# Designing a minibinder for a SnoaL-like domain-containing protein

The target is a SnoaL-like domain-containing protein from the PVC group.

Target sequence: MTAQLPSTAAAFLRTVNEHAPAGFITLFTEDAVVDDAGREIRGREAIREWAAHDIFAANVTFEVHNVSGTDGDATITTRVDGTFDRTGLPDPLIMTFRVVGERGKVSGLTCRLPG

Starting binder: MSEVDELIEWLEERFRKGISDEDEEEFIRRFERIRAIEEVRREVEDRIAELVRGLLNSGEVSVFFIIRKNSELLSKLRKVPLQ

Predicted complex (target, then binder):
């Protein structure tokens, strides 16, 4: 009866929060697309490089504030922290992630600022 | 338009085109040509903060890219020896 965090969304959050880039990339289908505010990063290799530079190098972590949707199309609202310089950024930094996929794999990840 | 205005307009164009490491070095050279003093650096940092907020709100530039490049620019700017 209680809504739960969908398994692909949970794996996405866990691999980032545990600083596990190898585990992170295995979540994606071969032709998956990350859409970071309109910038498309297509395919596992491009996604691995994107995550290495923009996520893992900055020790990004996510604190979940809200979850909605289904196992195959979930939207997560998080507080984003990391070792990046926060000067000029919103405080707190809140982002939404739409995680789309099937059979335990992510085929689409959309990253947006709310609002 | 002031020299700081021109620097920030140039920087915004670079962000929208995918600012490179070479662009970051050019940004520093342009800052130095204006005047490497604390008042100018503080003004430039304030203007970078405004620019970054605007880019984030526009939804036209990758959020995680902005976060990384903002960190790199601020780090380099703060290392410039002041006159």
């Amino acid at each position: 009866m209680t809504a739960q965090l969908p398994s692909t969304a949970a794996a996405f959050l866990r691999t980032v929060n545990e600083h596990a880039p190898a585990g992170f990339i295995t979540l994606f289908t071969e032709d998956a697309v990350v859409d970071d505010a309109g910038r498309e990063i297509r395919g596992r290799e491009a996604i691995r490089e994107w995550a290495a530079h923009d996520i893992f190098a900055a020790n990004v972590t996510f604190e979940v504030h809200n979850v909605s949707g289904t196992d195959g199309d979930a939207t997560i609202t998080t507080r984003v922290d990391g070792t990046f310089d926060r000067t000029g950024l919103p405080d707190p930094l809140i982002m939404t992630f739409r995680v789309v996929g099937e059979r335990g794999k992510v085929s689409g990840l959309t990253c947006r600022l709310p609002g | 338009m002031s020299e700081v205005d021109e620097l920030i307009e140039w920087l915004e164009e670079r962000f929208r085109k995918g600012i490179s490491d070479e662009d970051e070095e050019e940004f520093i050279r342009r800052f130095e040509r204006i005047r490497a003093i604390e008042e100018v650096r503080r003004e430039v940092e304030d203007r970078i903060a405004e620019l970054v907020r605007g880019l984030l709100n526009s939804g036209e530039v990758s959020v995680f890219f902005i976060i990384r490049k903002n960190s790199e620019l601020l780090s380099k700017l703060r290392k410039v020896p002041l006159q």

All structures and outcomes here are computed predictions, not binding measurements.

## Round 1

Problem: How does p.Val52Tyr, in the binder's third helix, compare with the starting design?

Solution: It scores below it. Valine only grazes target Gly88 and Leu89, whereas tyrosine rests against Leu89. Some contacts appear elsewhere, but binder Val63 loses its backbone hydrogen bond to target Asp36, and binder Ser62 loses packing against Asp36 and Arg39. The bulky ring may shift the binder.

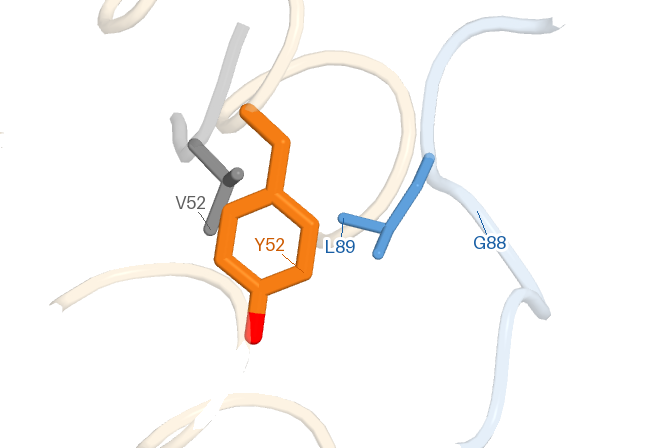
Mutation p.Val52Tyr beside target Gly88 and Leu89, with the old side chain gray, the new one orange and target residues blue. The close-ups each come from a single predicted structure, whose polar contacts are dashed; the discussion ignores those that don't recur across predictions.

## Round 2

Problem: What does p.Val63Ile do in the binder's fourth helix?

Solution: It is computed to be favorable and becomes the current lead. Isoleucine keeps valine's backbone hydrogen bond to target Asp36 and its contacts with Met95 and Leu113, and also reaches Ala37 and Arg112. The extra carbon probably fills spare room.

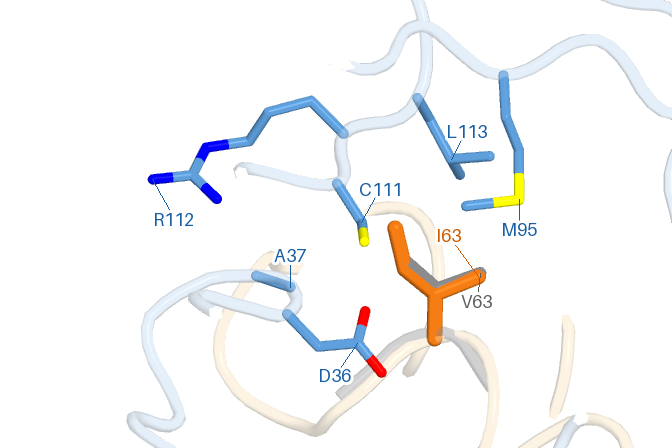
Mutation p.Val63Ile among target Asp36, Ala37, Met95, Arg112 and Leu113.

## Round 3

Problem: One helical turn along, how does p.Ile67Phe fare?

Solution: It scores below the current lead. Isoleucine lies against target Phe84 and Leu89, and phenylalanine adds Leu93 and Met95. The added contacts do not explain the decline, though a rigid ring may fit this hydrophobic patch awkwardly.

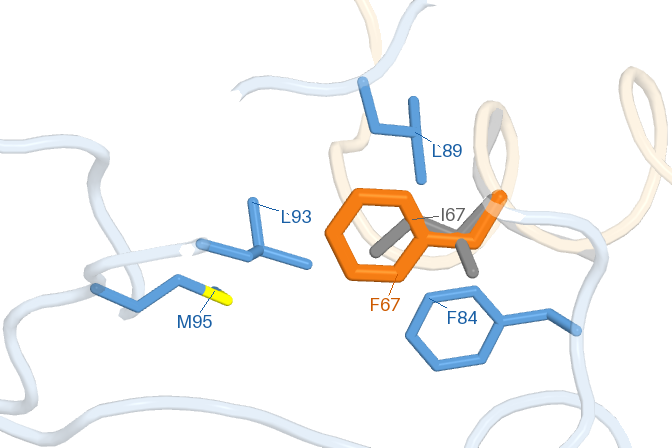
Mutation p.Ile67Phe with target Phe84, Leu89, Leu93 and Met95.

## Round 4

Problem: What follows from p.Arg53His in the third helix?

Solution: The design scores level with the current lead, which stays. Arginine hydrogen-bonds to the backbone of target Gly88 and Leu89 and leans on Pro90, while the shorter histidine just brushes Gly88. Those bonds appear dispensable.

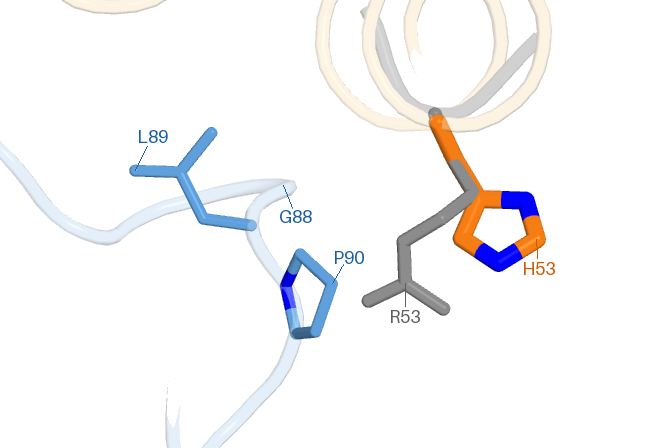
Mutation p.Arg53His near target Gly88, Leu89 and Pro90.

## Round 5

Problem: How does the fourth helix respond to p.Arg68Met?

Solution: The mutation is computed to be unfavorable. Arginine touches target His53 and forms a salt bridge with Asp54. Methionine contacts Asp54 and Ala58 but is uncharged, so the missing salt bridge is the likely cost.

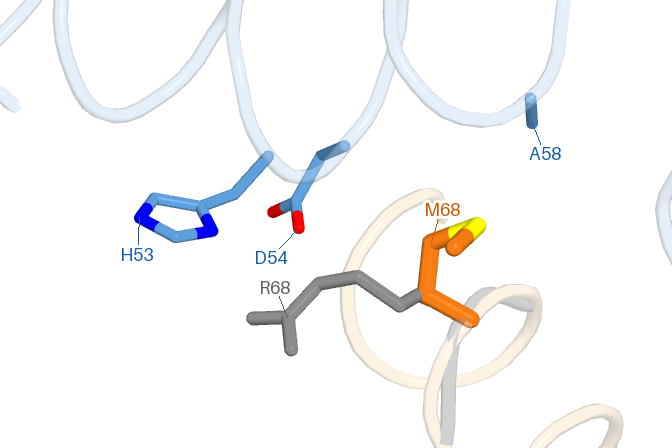
Mutation p.Arg68Met with target His53, Asp54 and Ala58.

## Round 6

Problem: Back at binder position 53, what does p.Arg53Val do?

Solution: It scores below the current lead. Valine gives up arginine's hold on the target's Gly88–Pro90 loop and merely skims Gly88. Histidine does the same without penalty, so contacts cannot explain the difference. Valine's β-branched shape may suit the helix poorly.

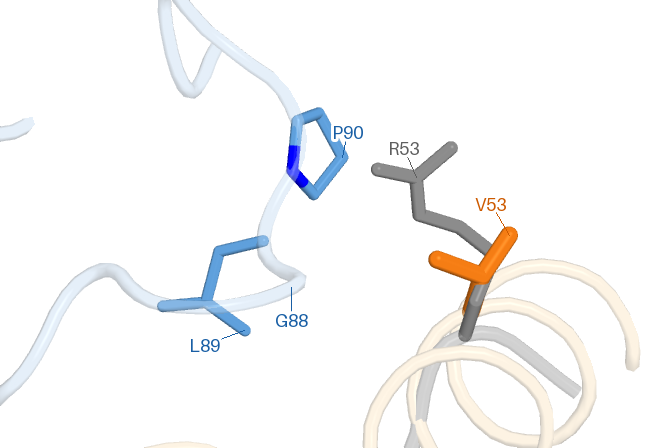
Mutation p.Arg53Val near target Gly88, Leu89 and Pro90.

## Round 7

Problem: What is the effect of p.Phe64Leu in the fourth helix?

Solution: The effect is computed to be unfavorable. Phenylalanine sits among target Trp50, Asp54, Ile55, Phe62, Met95, Phe97 and Cys111, and its backbone hydrogen-bonds to Asp36. Leucine retains only Asp54, Ile55 and Met95, and the hydrogen bond disappears. It seems too small for this aromatic-lined pocket.

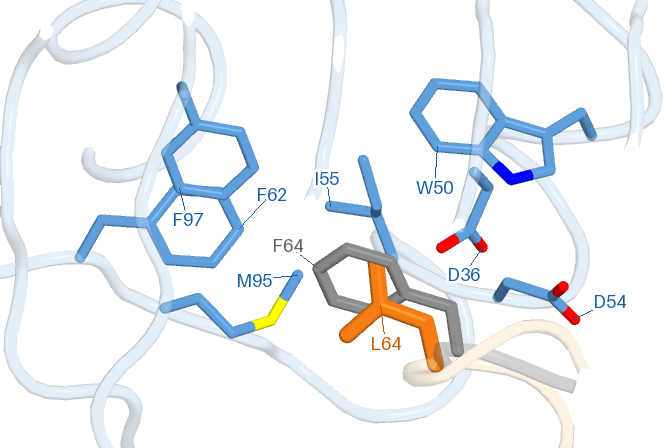
Mutation p.Phe64Leu among target Asp36, Trp50, Ile55, Phe62, Met95 and Phe97.

## Round 8

Problem: Where does p.Arg78Lys, late in the fourth helix, leave the design?

Solution: It scores about even with the current lead and is not kept. Lysine preserves arginine's salt bridge with target Asp85 but drops its hydrogen bond to Thr87, suggesting that a positive charge is enough here.

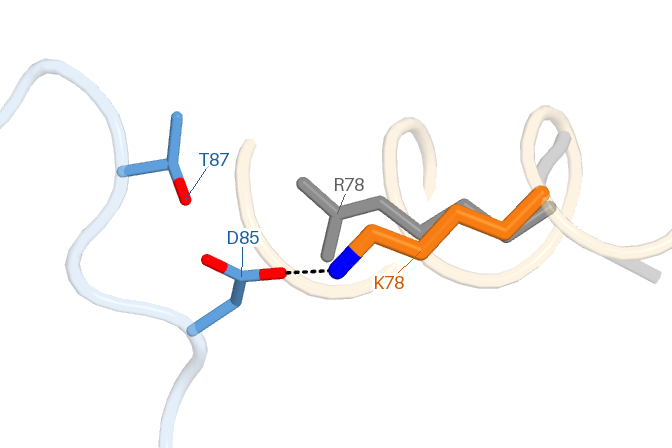
Mutation p.Arg78Lys with target Asp85 and Thr87.

## Round 9

Problem: A turn earlier in that helix, how does p.Leu74Trp perform?

Solution: It scores far below the current lead. Both side chains lie against target Asp85 and Thr87, so the contacts offer no explanation. Tryptophan may be too bulky to sit comfortably against this loop.

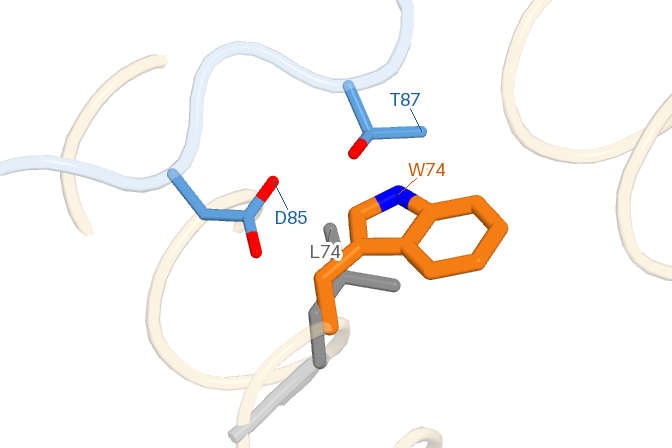
Mutation p.Leu74Trp with target Asp85 and Thr87.

## Round 10

Problem: What happens with p.Ser62Pro, in the loop before the fourth helix?

Solution: The design scores above the current lead and replaces it. Proline loses serine's hydrogen bond to target Asp36 but still nestles against Asp36 and Arg39. Its ring restricts the backbone, which may hold the start of the helix in a suitable shape.

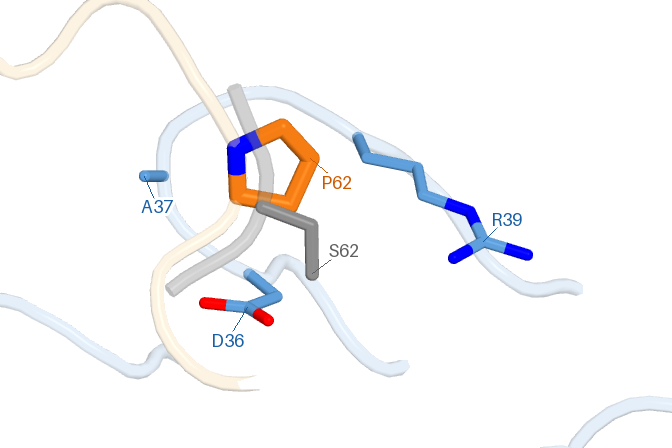
Mutation p.Ser62Pro with target Asp36, Ala37 and Arg39.

## Round 11

Problem: What does p.Ser71Thr do midway along the fourth helix?

Solution: It is computed to be favorable, giving a new current lead. Like serine, threonine hydrogen-bonds to the backbone of target Asp85, and it now also presses against that residue. The added methyl probably makes a snugger fit, although binder Phe64 loses touch with target Phe62.

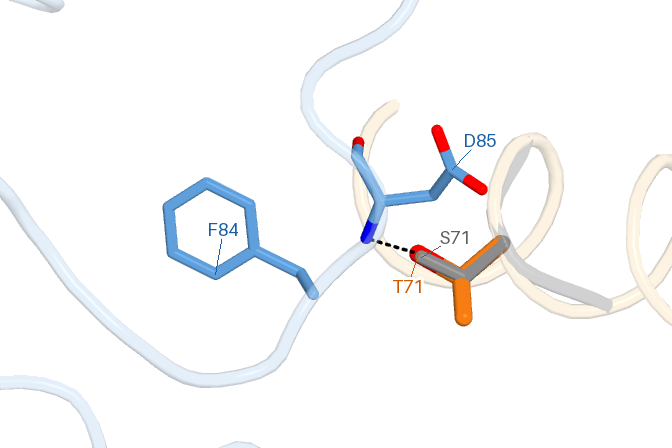
Mutation p.Ser71Thr with target Phe84 and Asp85.

## Round 12

Problem: At the same position, how does p.Thr71Glu compare?

Solution: It scores below the current lead, so threonine stays. Glutamate keeps both interactions with target Asp85 and reaches Phe84, but brings its negative charge close to Asp85's. Repulsion is a plausible cause, and binder Leu56, Phe64 and Arg68 also lose some of their packing.

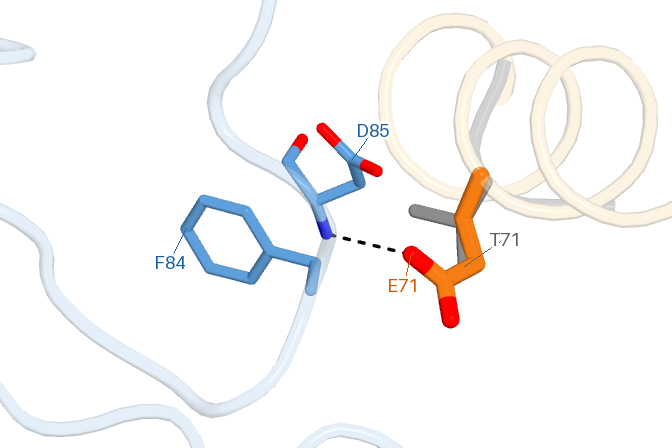
Mutation p.Thr71Glu with target Phe84 and Asp85.

## Round 13

Problem: What comes of p.Phe31Ala in the binder's second helix?

Solution: The mutation is computed to be strongly unfavorable. Neither residue has a lasting contact with the target. Binder Arg53 lets go of the target's Gly88–Pro90 loop, but a similar loss costs nothing in round 4. More likely, removing the large ring undermines the binder's own core.

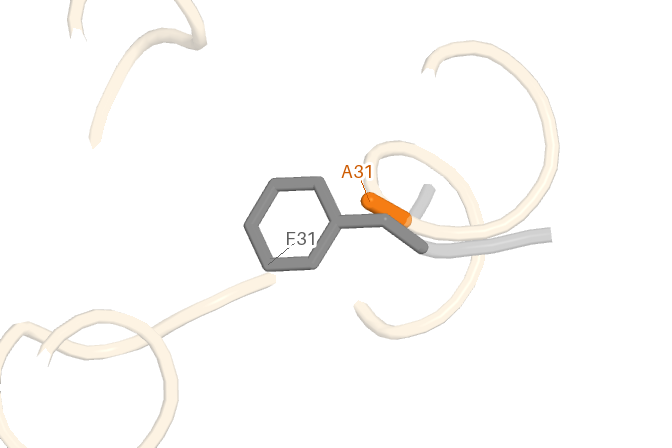
Mutation p.Phe31Ala, with no target residue close enough to draw.

## Round 14

Problem: How does p.Glu3Pro affect the start of the first helix?

Solution: It is computed to be neutral and is not adopted. Neither residue engages the target, and proline is often tolerated in a helix's first turn.

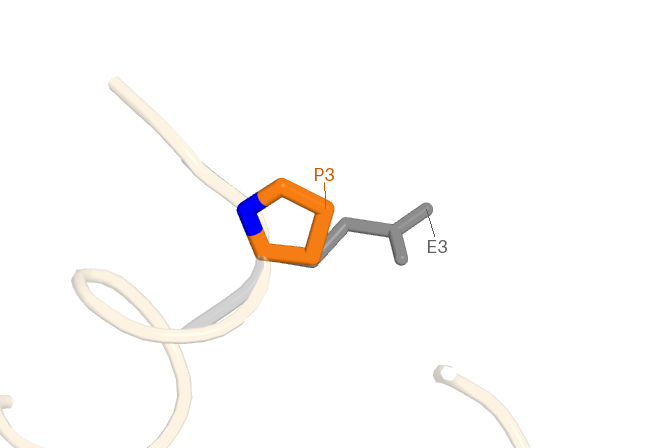
Mutation p.Glu3Pro, with no target residue in drawing range.

## Round 15

Problem: What does p.Ile48Val change in the third helix?

Solution: The design scores on a par with the current lead, which stands. Neither side chain makes steady contact with the target. Binder Arg68 loses some packing against target Asp54, apparently harmlessly.

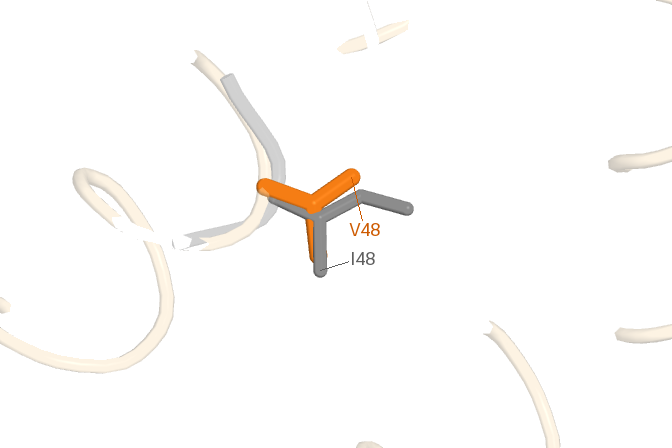
Mutation p.Ile48Val, with no target residue near enough to show.

## Round 16

Problem: What is the result of p.Ile66Leu in the fourth helix?

Solution: It too is computed to be neutral and is left out. These similarly sized residues both stay off the target, while binder Leu56 trades contact with target Leu89 for Pro90.

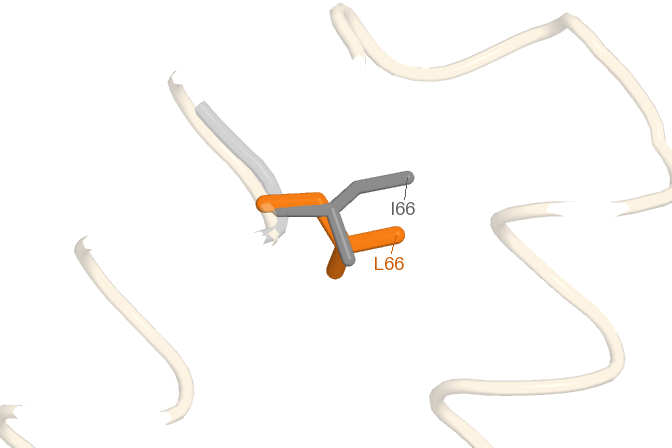
Mutation p.Ile66Leu, with no target residue close enough to appear.

## What the target wants

The best design is the round 11 lead, p.Ser62Pro + p.Val63Ile + p.Ser71Thr. It scores far above the start, and its interface is predicted with confidence.

Final binder: MSEVDELIEWLEERFRKGISDEDEEEFIRRFERIRAIEEVRREVEDRIAELVRGLLNSGEVPIFFIIRKNTELLSKLRKVPLQ

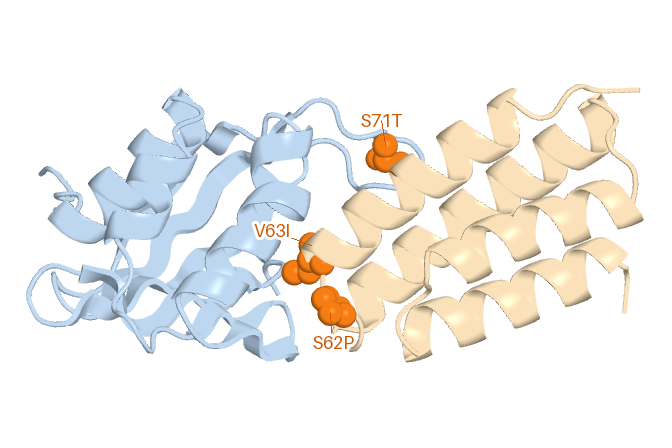
The final complex, with the target pale blue, the binder pale orange and side chains that differ from the start as orange spheres.

The binder's fourth helix carries most of the interface. The predictions favor proline just before it at 62, isoleucine at 63 against target Met95 and Leu113, and phenylalanine at 64 in the pocket lined by target Trp50 and Phe97. The backbones of 63 and 64 both hydrogen-bond to target Asp36.

Further along, they favor isoleucine at 67 against target Phe84 and Leu89, threonine at 71 and leucine at 74 against the target's Asp85 loop. Positive charges suit the acidic residues: arginine at 68 for target Asp54, and arginine or lysine at 78 for target Asp85. Binder Leu56 and Asn70 also contact the target but remain untested.

The predictions disfavor large aromatics at binder positions 52, 67 and 74, valine at 53, glutamate at 71, loss of the charge at 68, and shrinking Phe64 or Phe31, which probably supports the fold. Extra contacts alone do not guarantee better predicted binding.